# Editing a nanobody against bacterial ribosomal protein uL22

The target was the bacterial large ribosomal subunit protein uL22: MATAKLRYVRIAPRKLRVLADMVRGKPVARAIEELRFTQRSGARPLFKLLVSAVANAEQAAGDVDLDRLYVRRITVDQGPILKRWRPRAMGRATRINKKTSHVFVELAERT

The starting nanobody (numbered sequentially, not by an antibody scheme) was: QVQLVETGGGLVQPGGSLRLSCTASGFRFEFYAMNWVRQAPGKGLEWLSGISGFDGETSYADSVKGRFTISRDNAKNTLYLQMNSLQPDDTAVYFCARGRFFEISRDLDLFYYWGQGTQVTVSS

A model of the two together, with the target as the first chain:
């Protein structure tokens, strides 16, 4: 069993949850392939998260079988909201709120 | 069963070129960083070059940068090393080694699978 986390991802939780649902329960090999070809925002950070989780599994157990390793759990929590000012014409600015996310993944081996 | 088999070694004159191949089987080749490592007579192992999984990014030891080119063909499960401008001190056994998942590392203790090696001799 291996885990990894991403914190303060500058992507809204709702957008990341679409990708999390896509990979949940799948063998890591399939999840990685799907994320590599997805053009949605968040696919690259989630791909890197899975890479980190596999690296942690390799560190703990040595050689791992990527067809037996699967995404047992993946969760997306809301992180801090980043408050920003967007410049506008004539010297004005508007306030914008940028949501962030925390993502956790847990990998396990199927028998 | 993970298997790596190097070919393409041989005798070459100084200044010459040689292309090594490594055929992989028993694992998802495209997922792993792959490496070339050599051992000169009476010396330790020297990491030469690595190529990442998926993206195919490359890294080289300073001793071979500019002369050696690593590449991979994931459709053929084959790793290559093009060696140009060979000199007598390039004489060694050359090994193909599977590295970490995705990322290149020079830490040889993390290379769990190695080929048998192929001899390269550079001599007049």
């Amino acid at each position: 069993m291996a885990t990894a986390k991403l914190r303060y991802v500058r992507i809204a939780p709702r957008k990341l949850r679409v990708l999390a649902d896509m990979v949940r329960g799948k063998p890591v090999a399939r999840a990685i392939e799907e994320l590599r070809f997805t053009q949605r925002s968040g696919a690259r950070p989630l791909f890197k998260l899975l890479v980190s989780a596999v690296a942690n599994a390799e560190q703990a157990a040595g050689d791992v079988d990527l067809d037996r390793l699967y995404v047992r759990r993946i969760t997306v929590d809301q992180g801090p909201i980043l408050k920003r000012w967007r410049p506008r014409a004539m010297g004005r600015a508007t306030r914008i709120n940028k949501k962030t996310s925390h993502v956790f993944v847990e990998l396990a081996e199927r028998t | 069963q993970v298997q790596l088999v190097e070919t393409g070694g041989g005798l070459v004159q100084p200044g010459g070129s040689l292309r090594l191949s490594c055929t992989a089987s028993g694992f998802r080749f495209e997922f792993y960083a792959m490496n070339w490592v050599r051992q000169a007579p009476g010396k330790g192992l020297e990491w030469l070059s690595g190529i990442s999984g998926f993206d195919g990014e490359t890294s080289y030891a300073d001793s071979v940068k500019g002369r050696f080119t690593i590449s991979r063909d994931n459709a053929k499960n084959t790793l290559y090393l093009q060696m140009n401008s060979l000199q007598p001190d390039d004489t060694a056994v050359y090994f193909c080694a599977r590295g970490r998942f995705f990322e290149i590392s020079r830490d040889l203790d993390l290379f769990y699978y190695w080929g048998q090696g192929t001899q390269v001799t550079v001599s007049s």

The structures and binding effects here were all computed, not measured, so read them as predictions.

## Mutant 1: F31V

Predicted binding worsened with F31V. In the starting design, which was the first baseline, F31 in the binder's CDR1 rested against target A29 and L66. The mutant could not be placed reliably, but valine was probably too short to cover that nonpolar patch.

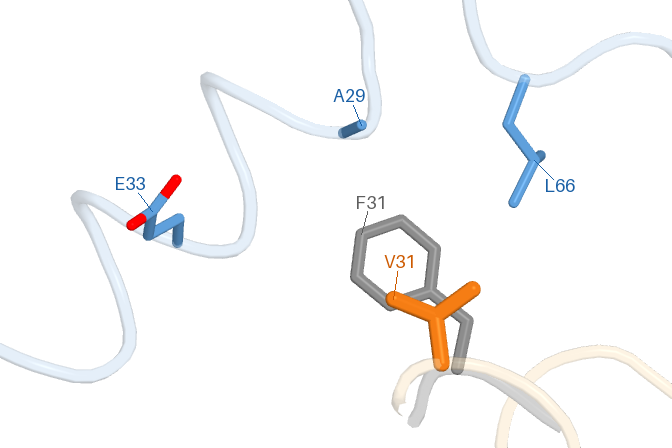
F31V beside target A29, E33 and L66, with the old side chain gray, the new one orange and target residues blue. These views use one predicted model apiece and draw its polar contacts as dashes; the text follows the consensus of the predictions, so the two can differ.

## Mutant 2: R100W

The R100W variant was predicted to bind far more weakly than the baseline. R100, in CDR3, had only grazed target A55 and E58, and the tryptophan's position was uncertain. Such light contacts did not explain so large a loss.

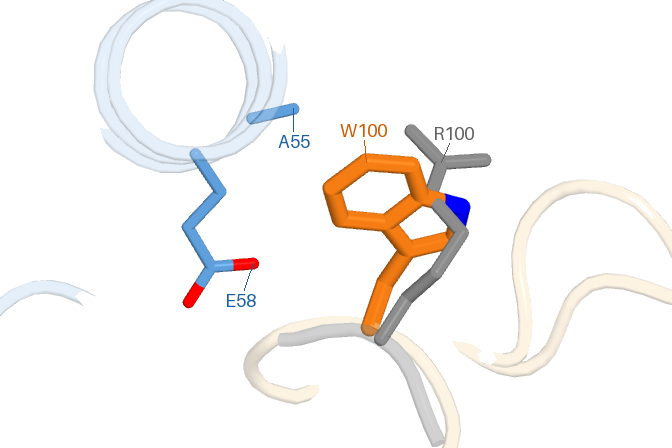
R100W with target A55 and E58.

## Mutant 3: R100H

I'd call R100H a heavy loser for predicted binding. This smaller ring gave no dependable model either. Arginine's reach and positive charge may have mattered near acidic target E58, since neither replacement offered that combination.

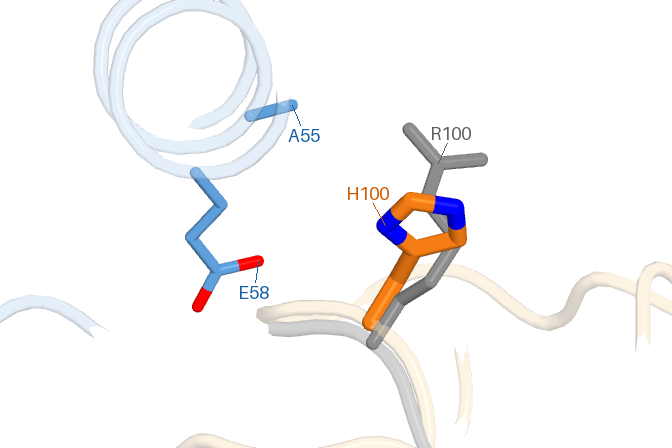
R100H near target A55 and E58.

## Mutant 4: F101N

Computed affinity after F101N stood far below the baseline's. The CDR3 phenylalanine had nestled among target I32, V51, V54 and L66, with a backbone hydrogen bond to target E58. Asparagine's contacts remained unresolved, but a small polar amide presumably suited this greasy surface poorly.

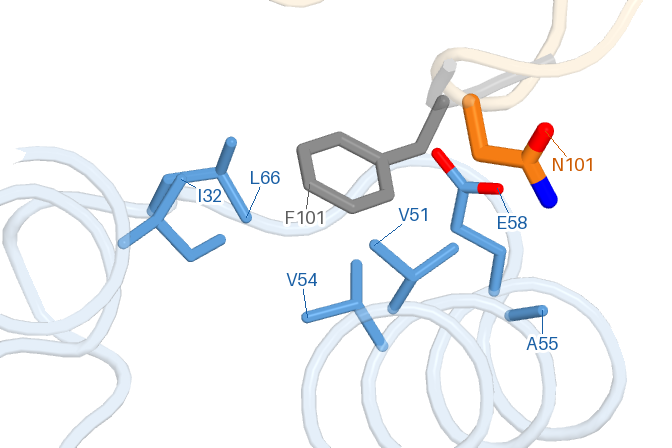
F101N overlaid on the baseline's pose, with target I32, V51, V54, E58 and L66.

## Mutant 5: R98H

Modelled binding fell with R98H. At the base of CDR3, R98 had formed a salt bridge with D63 in a target loop. The mutant's geometry was uncertain, though histidine, shorter and mostly neutral, was unlikely to sustain that pairing.

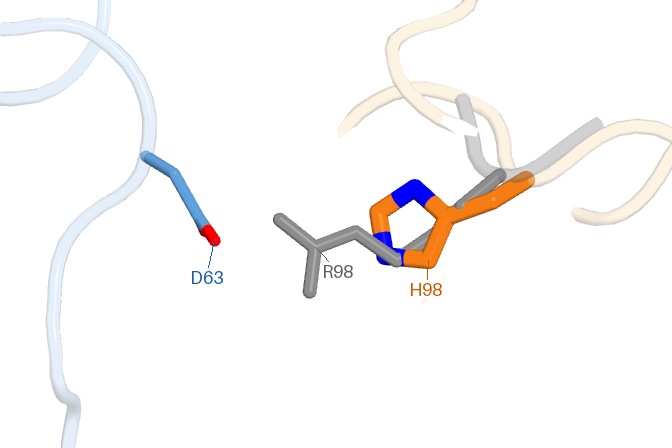
R98H beside target D63.

## Mutant 6: F54Q

The F54Q variant came out as a weaker predicted binder than the baseline. F54, in CDR2, had leaned on target I32, R36 and F47. No trustworthy arrangement emerged for glutamine, and I suspect it could not replace the ring's broad nonpolar face.

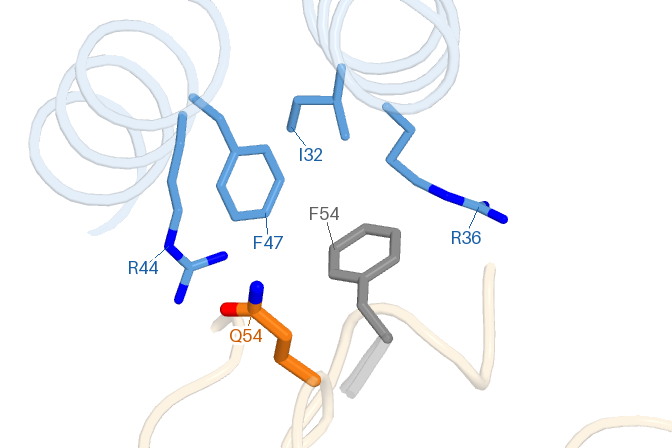
F54Q among target I32, R36, R44 and F47.

## Mutant 7: R28M

I'd rate R28M a big loser for computed binding. R28, in CDR1, had touched target A29 and formed salt bridges with target E33 and D67. Methionine could not be positioned with confidence. It likely gave up those polar links without supplying enough in return.

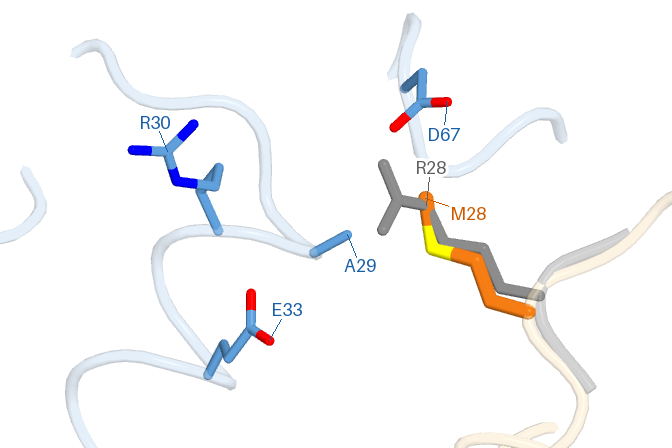
R28M with target A29, R30, E33 and D67.

## Mutant 8: F101H

Expected affinity after F101H lay far below the baseline's. Histidine kept a ring where phenylalanine had met target I32, V51, V54 and L66, yet yielded no reliable complex. That suggested the patch needed hydrophobicity as well as shape.

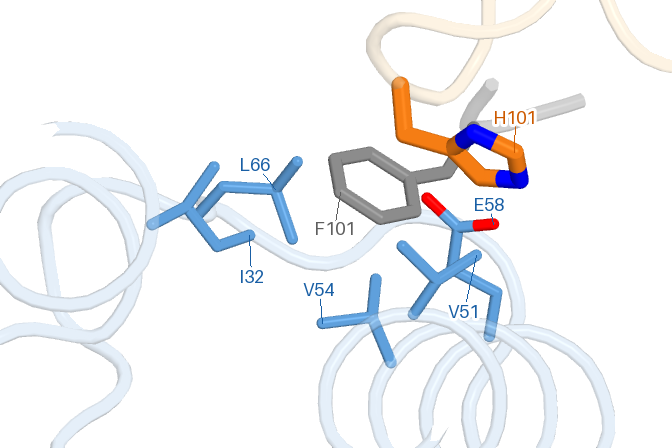
F101H among target I32, V51, V54, E58 and L66.

## Mutant 9: R28I

Binding was predicted to worsen with R28I. Like methionine, isoleucine had no polar group to offer target E33 or D67, arginine's former partners. Its placement was also doubtful, so the contacts could not explain why this loss was milder.

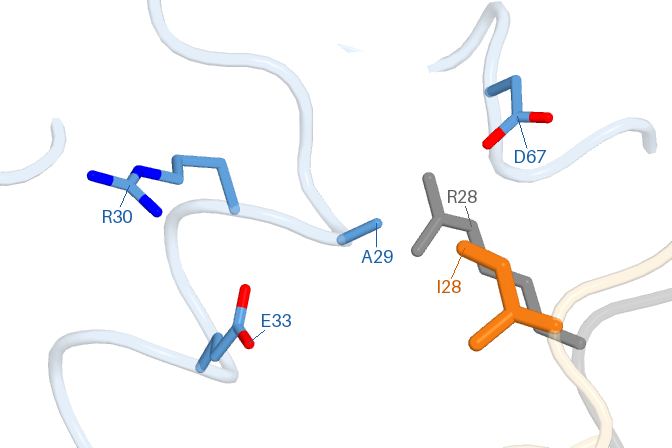
R28I near target A29, R30, E33 and D67.

## Mutant 10: F101E

The F101E variant was modelled as a far weaker binder than the baseline, and its bound position was unclear. Putting a carboxylate where the ring had covered target I32, V51, V54 and L66 would probably strip water from a charge without giving it a partner.

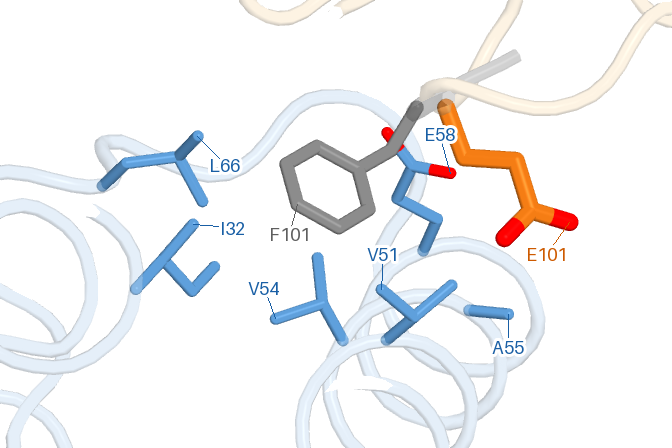
F101E overlaid on the baseline's pose, with target I32, V51, V54, E58 and L66.

## Mutant 11: E30D

I'd call E30D a winner for predicted binding. In CDR1, E30 had sat near the like charge of target E33. Aspartate, one methylene shorter, formed a salt bridge with target R36, although the bridge from binder D55 to target R44 disappeared. The same charge seemed better placed on a shorter side chain. This mutant became the baseline.

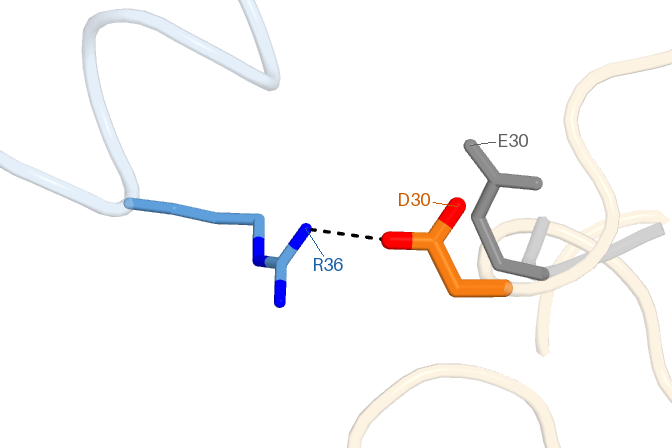
E30D beside target R36.

## Mutant 12: F101H

Computed affinity after F101H, this time on top of E30D, stood far below the new baseline's. Phenylalanine had still occupied the same hydrophobic patch, and histidine again could not be placed securely. The CDR1 edit apparently did nothing to make a polar ring acceptable here.

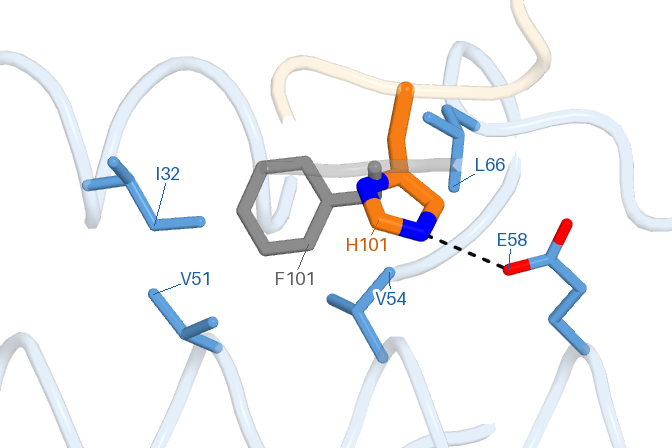
F101H with target I32, V51, V54, E58 and L66.

## Mutant 13: F54T

Predicted binding declined with F54T. Phenylalanine had spanned target I32, R36 and F47, whereas threonine reached only R36. Binder R100 gained a hydrogen bond to the backbone of target A55, which evidently did not compensate. As with glutamine, lost hydrophobic coverage was the likely cost.

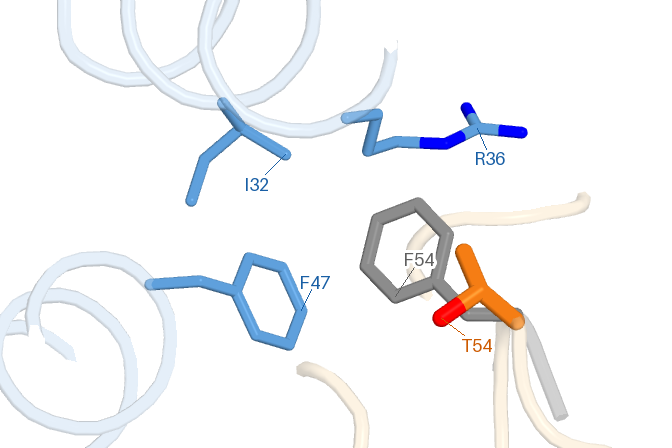
F54T near target I32, R36 and F47.

## Mutant 14: Y112N

The Y112N variant was expected to bind more weakly than the baseline. Y112, in CDR3, had lain against target loop residues G62 and D63, while asparagine merely brushed D63. Binder R28 also lost its contact with target A29. The smaller side chain probably left the loop less well supported.

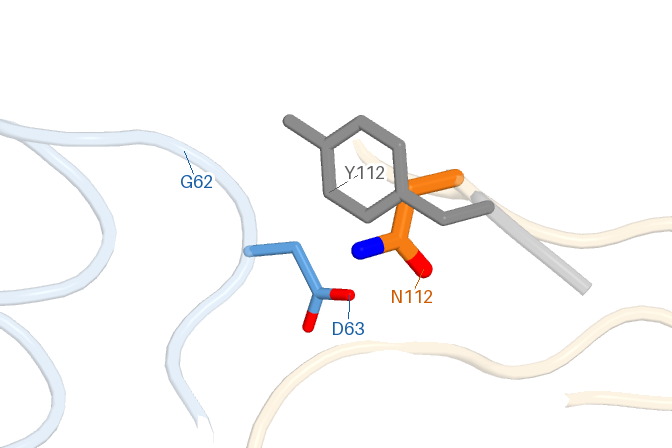
Y112N beside target G62 and D63.

## Mutant 15: R28Y

I'd call R28Y a big winner for modelled binding. Arginine's salt bridges to target E33 and D67 were gone, but tyrosine settled against target A29, L66 and D67 and hydrogen-bonded to D67. Elsewhere, binder F54 picked up target V51, and binder F102 lost contact with target F47.

Positive charge was therefore dispensable here. Tyrosine plausibly succeeded by adding packing while keeping a polar link to D67, which methionine and isoleucine could not do. The baseline now carried R28Y+E30D.

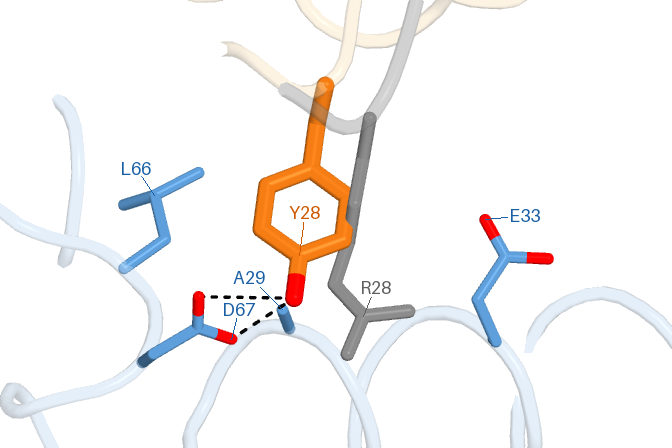
R28Y among target A29, E33, L66 and D67.

## Mutant 16: Y28E

Predicted affinity after Y28E dropped far below the baseline's. The edit removed the ring that met target A29, L66 and D67, along with its hydrogen bond. Glutamate's location was uncertain, but repulsion from target E33 and D67 may have added to the damage.

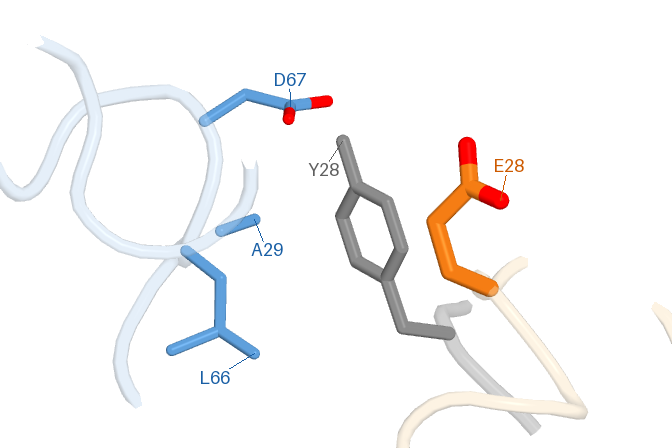
Y28E with target A29, L66 and D67.

## Mutant 17: D30Y

Computed binding worsened sharply with D30Y. Aspartate had held a salt bridge to target R36 despite lying near target E33. Tyrosine touched R36 and hydrogen-bonded to it, but the charge pairing was lost, as was binder F54's contact with that arginine. A bulky neutral group seemed a poor substitute for a compact acid.

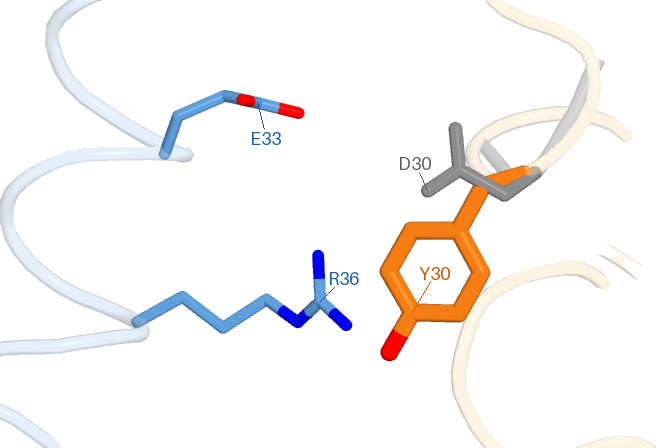
D30Y beside target E33 and R36.

## Mutant 18: F101M

The F101M variant was a weaker predicted binder than the baseline. Methionine kept target V54, L66 and the backbone hydrogen bond to E58, and it also rested on E58, but it no longer reached V51. Binder F102 gained target V54 and A55, while binder F31, Y32 and F54 lost target E33, L66 and V51, respectively.

Staying hydrophobic may have softened the loss relative to the polar replacements, though a flexible chain apparently fitted less well than the ring.

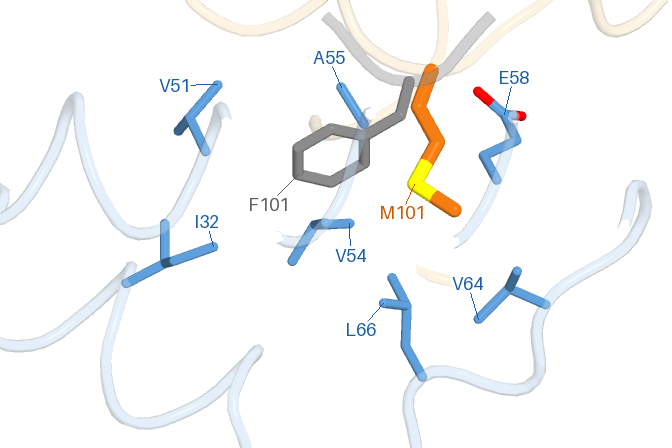
F101M among target V51, V54, A55, E58 and L66.

## Mutant 19: F102A

I'd count F102A a winner for expected binding. F102, in CDR3, had pressed against target V51, which alanine hardly reached. Meanwhile, the salt bridge between binder D55 and target R44 returned. The local contacts did not explain the gain, but removing bulk may have let neighbouring loops settle better. The edit was kept.

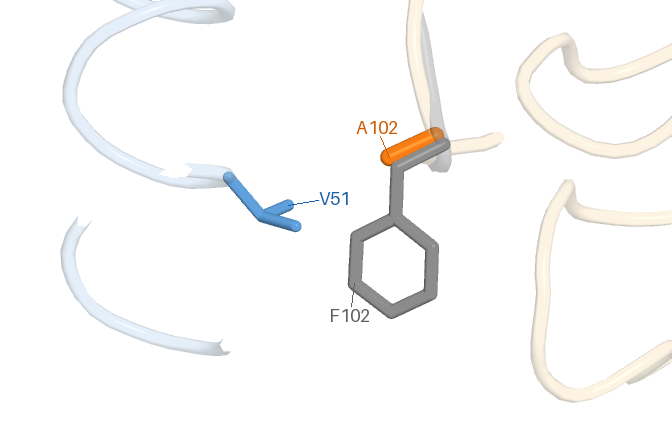
F102A beside target V51.

## The best design and what the target favored

The best design was R28Y+E30D+F102A, with a confidently modelled interface and far better predicted binding than the start: QVQLVETGGGLVQPGGSLRLSCTASGFYFDFYAMNWVRQAPGKGLEWLSGISGFDGETSYADSVKGRFTISRDNAKNTLYLQMNSLQPDDTAVYFCARGRFAEISRDLDLFYYWGQGTQVTVSS

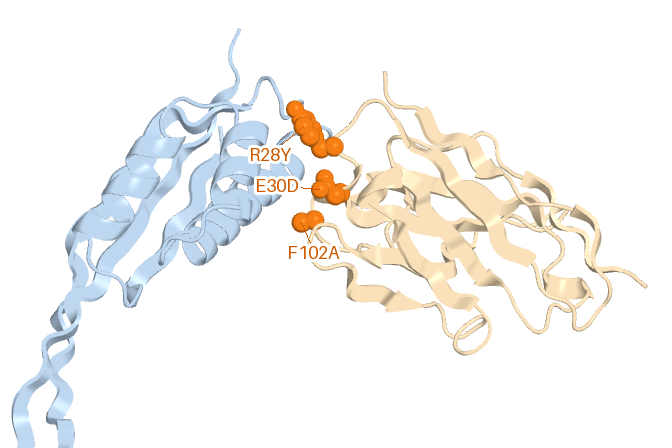
The whole final complex, with the target pale blue, the binder pale orange and the R28Y+E30D+F102A side chains as orange spheres.

The predictions favored an aromatic core on the binder: F101 against target V51, V54 and L66, F54 against target I32, R36, F47 and V51, and F31 against target A29, I32, E33 and L66. Beside it, binder position 28 did best with tyrosine, which combined packing with a hydrogen bond to target D67, and binder Y112 covered target G62 and D63.

Around that core, they favored matched charges: a short acid at binder position 30 for target R36, and arginines at 98 and 100 for target D63 and E58. R100, only lightly engaged at first, formed a salt bridge in the final model. Binder Y32, D55 and Y113 also made contacts but were never varied.

On these predictions, avoid polar or charged side chains at binder position 101, smaller replacements for the rings at 31, 54 and 112, aliphatic or acidic residues at 28, tyrosine at 30, and giving up the arginines at 98 and 100. Not every contacting ring earned its place, however: at 102, the models preferred alanine to phenylalanine.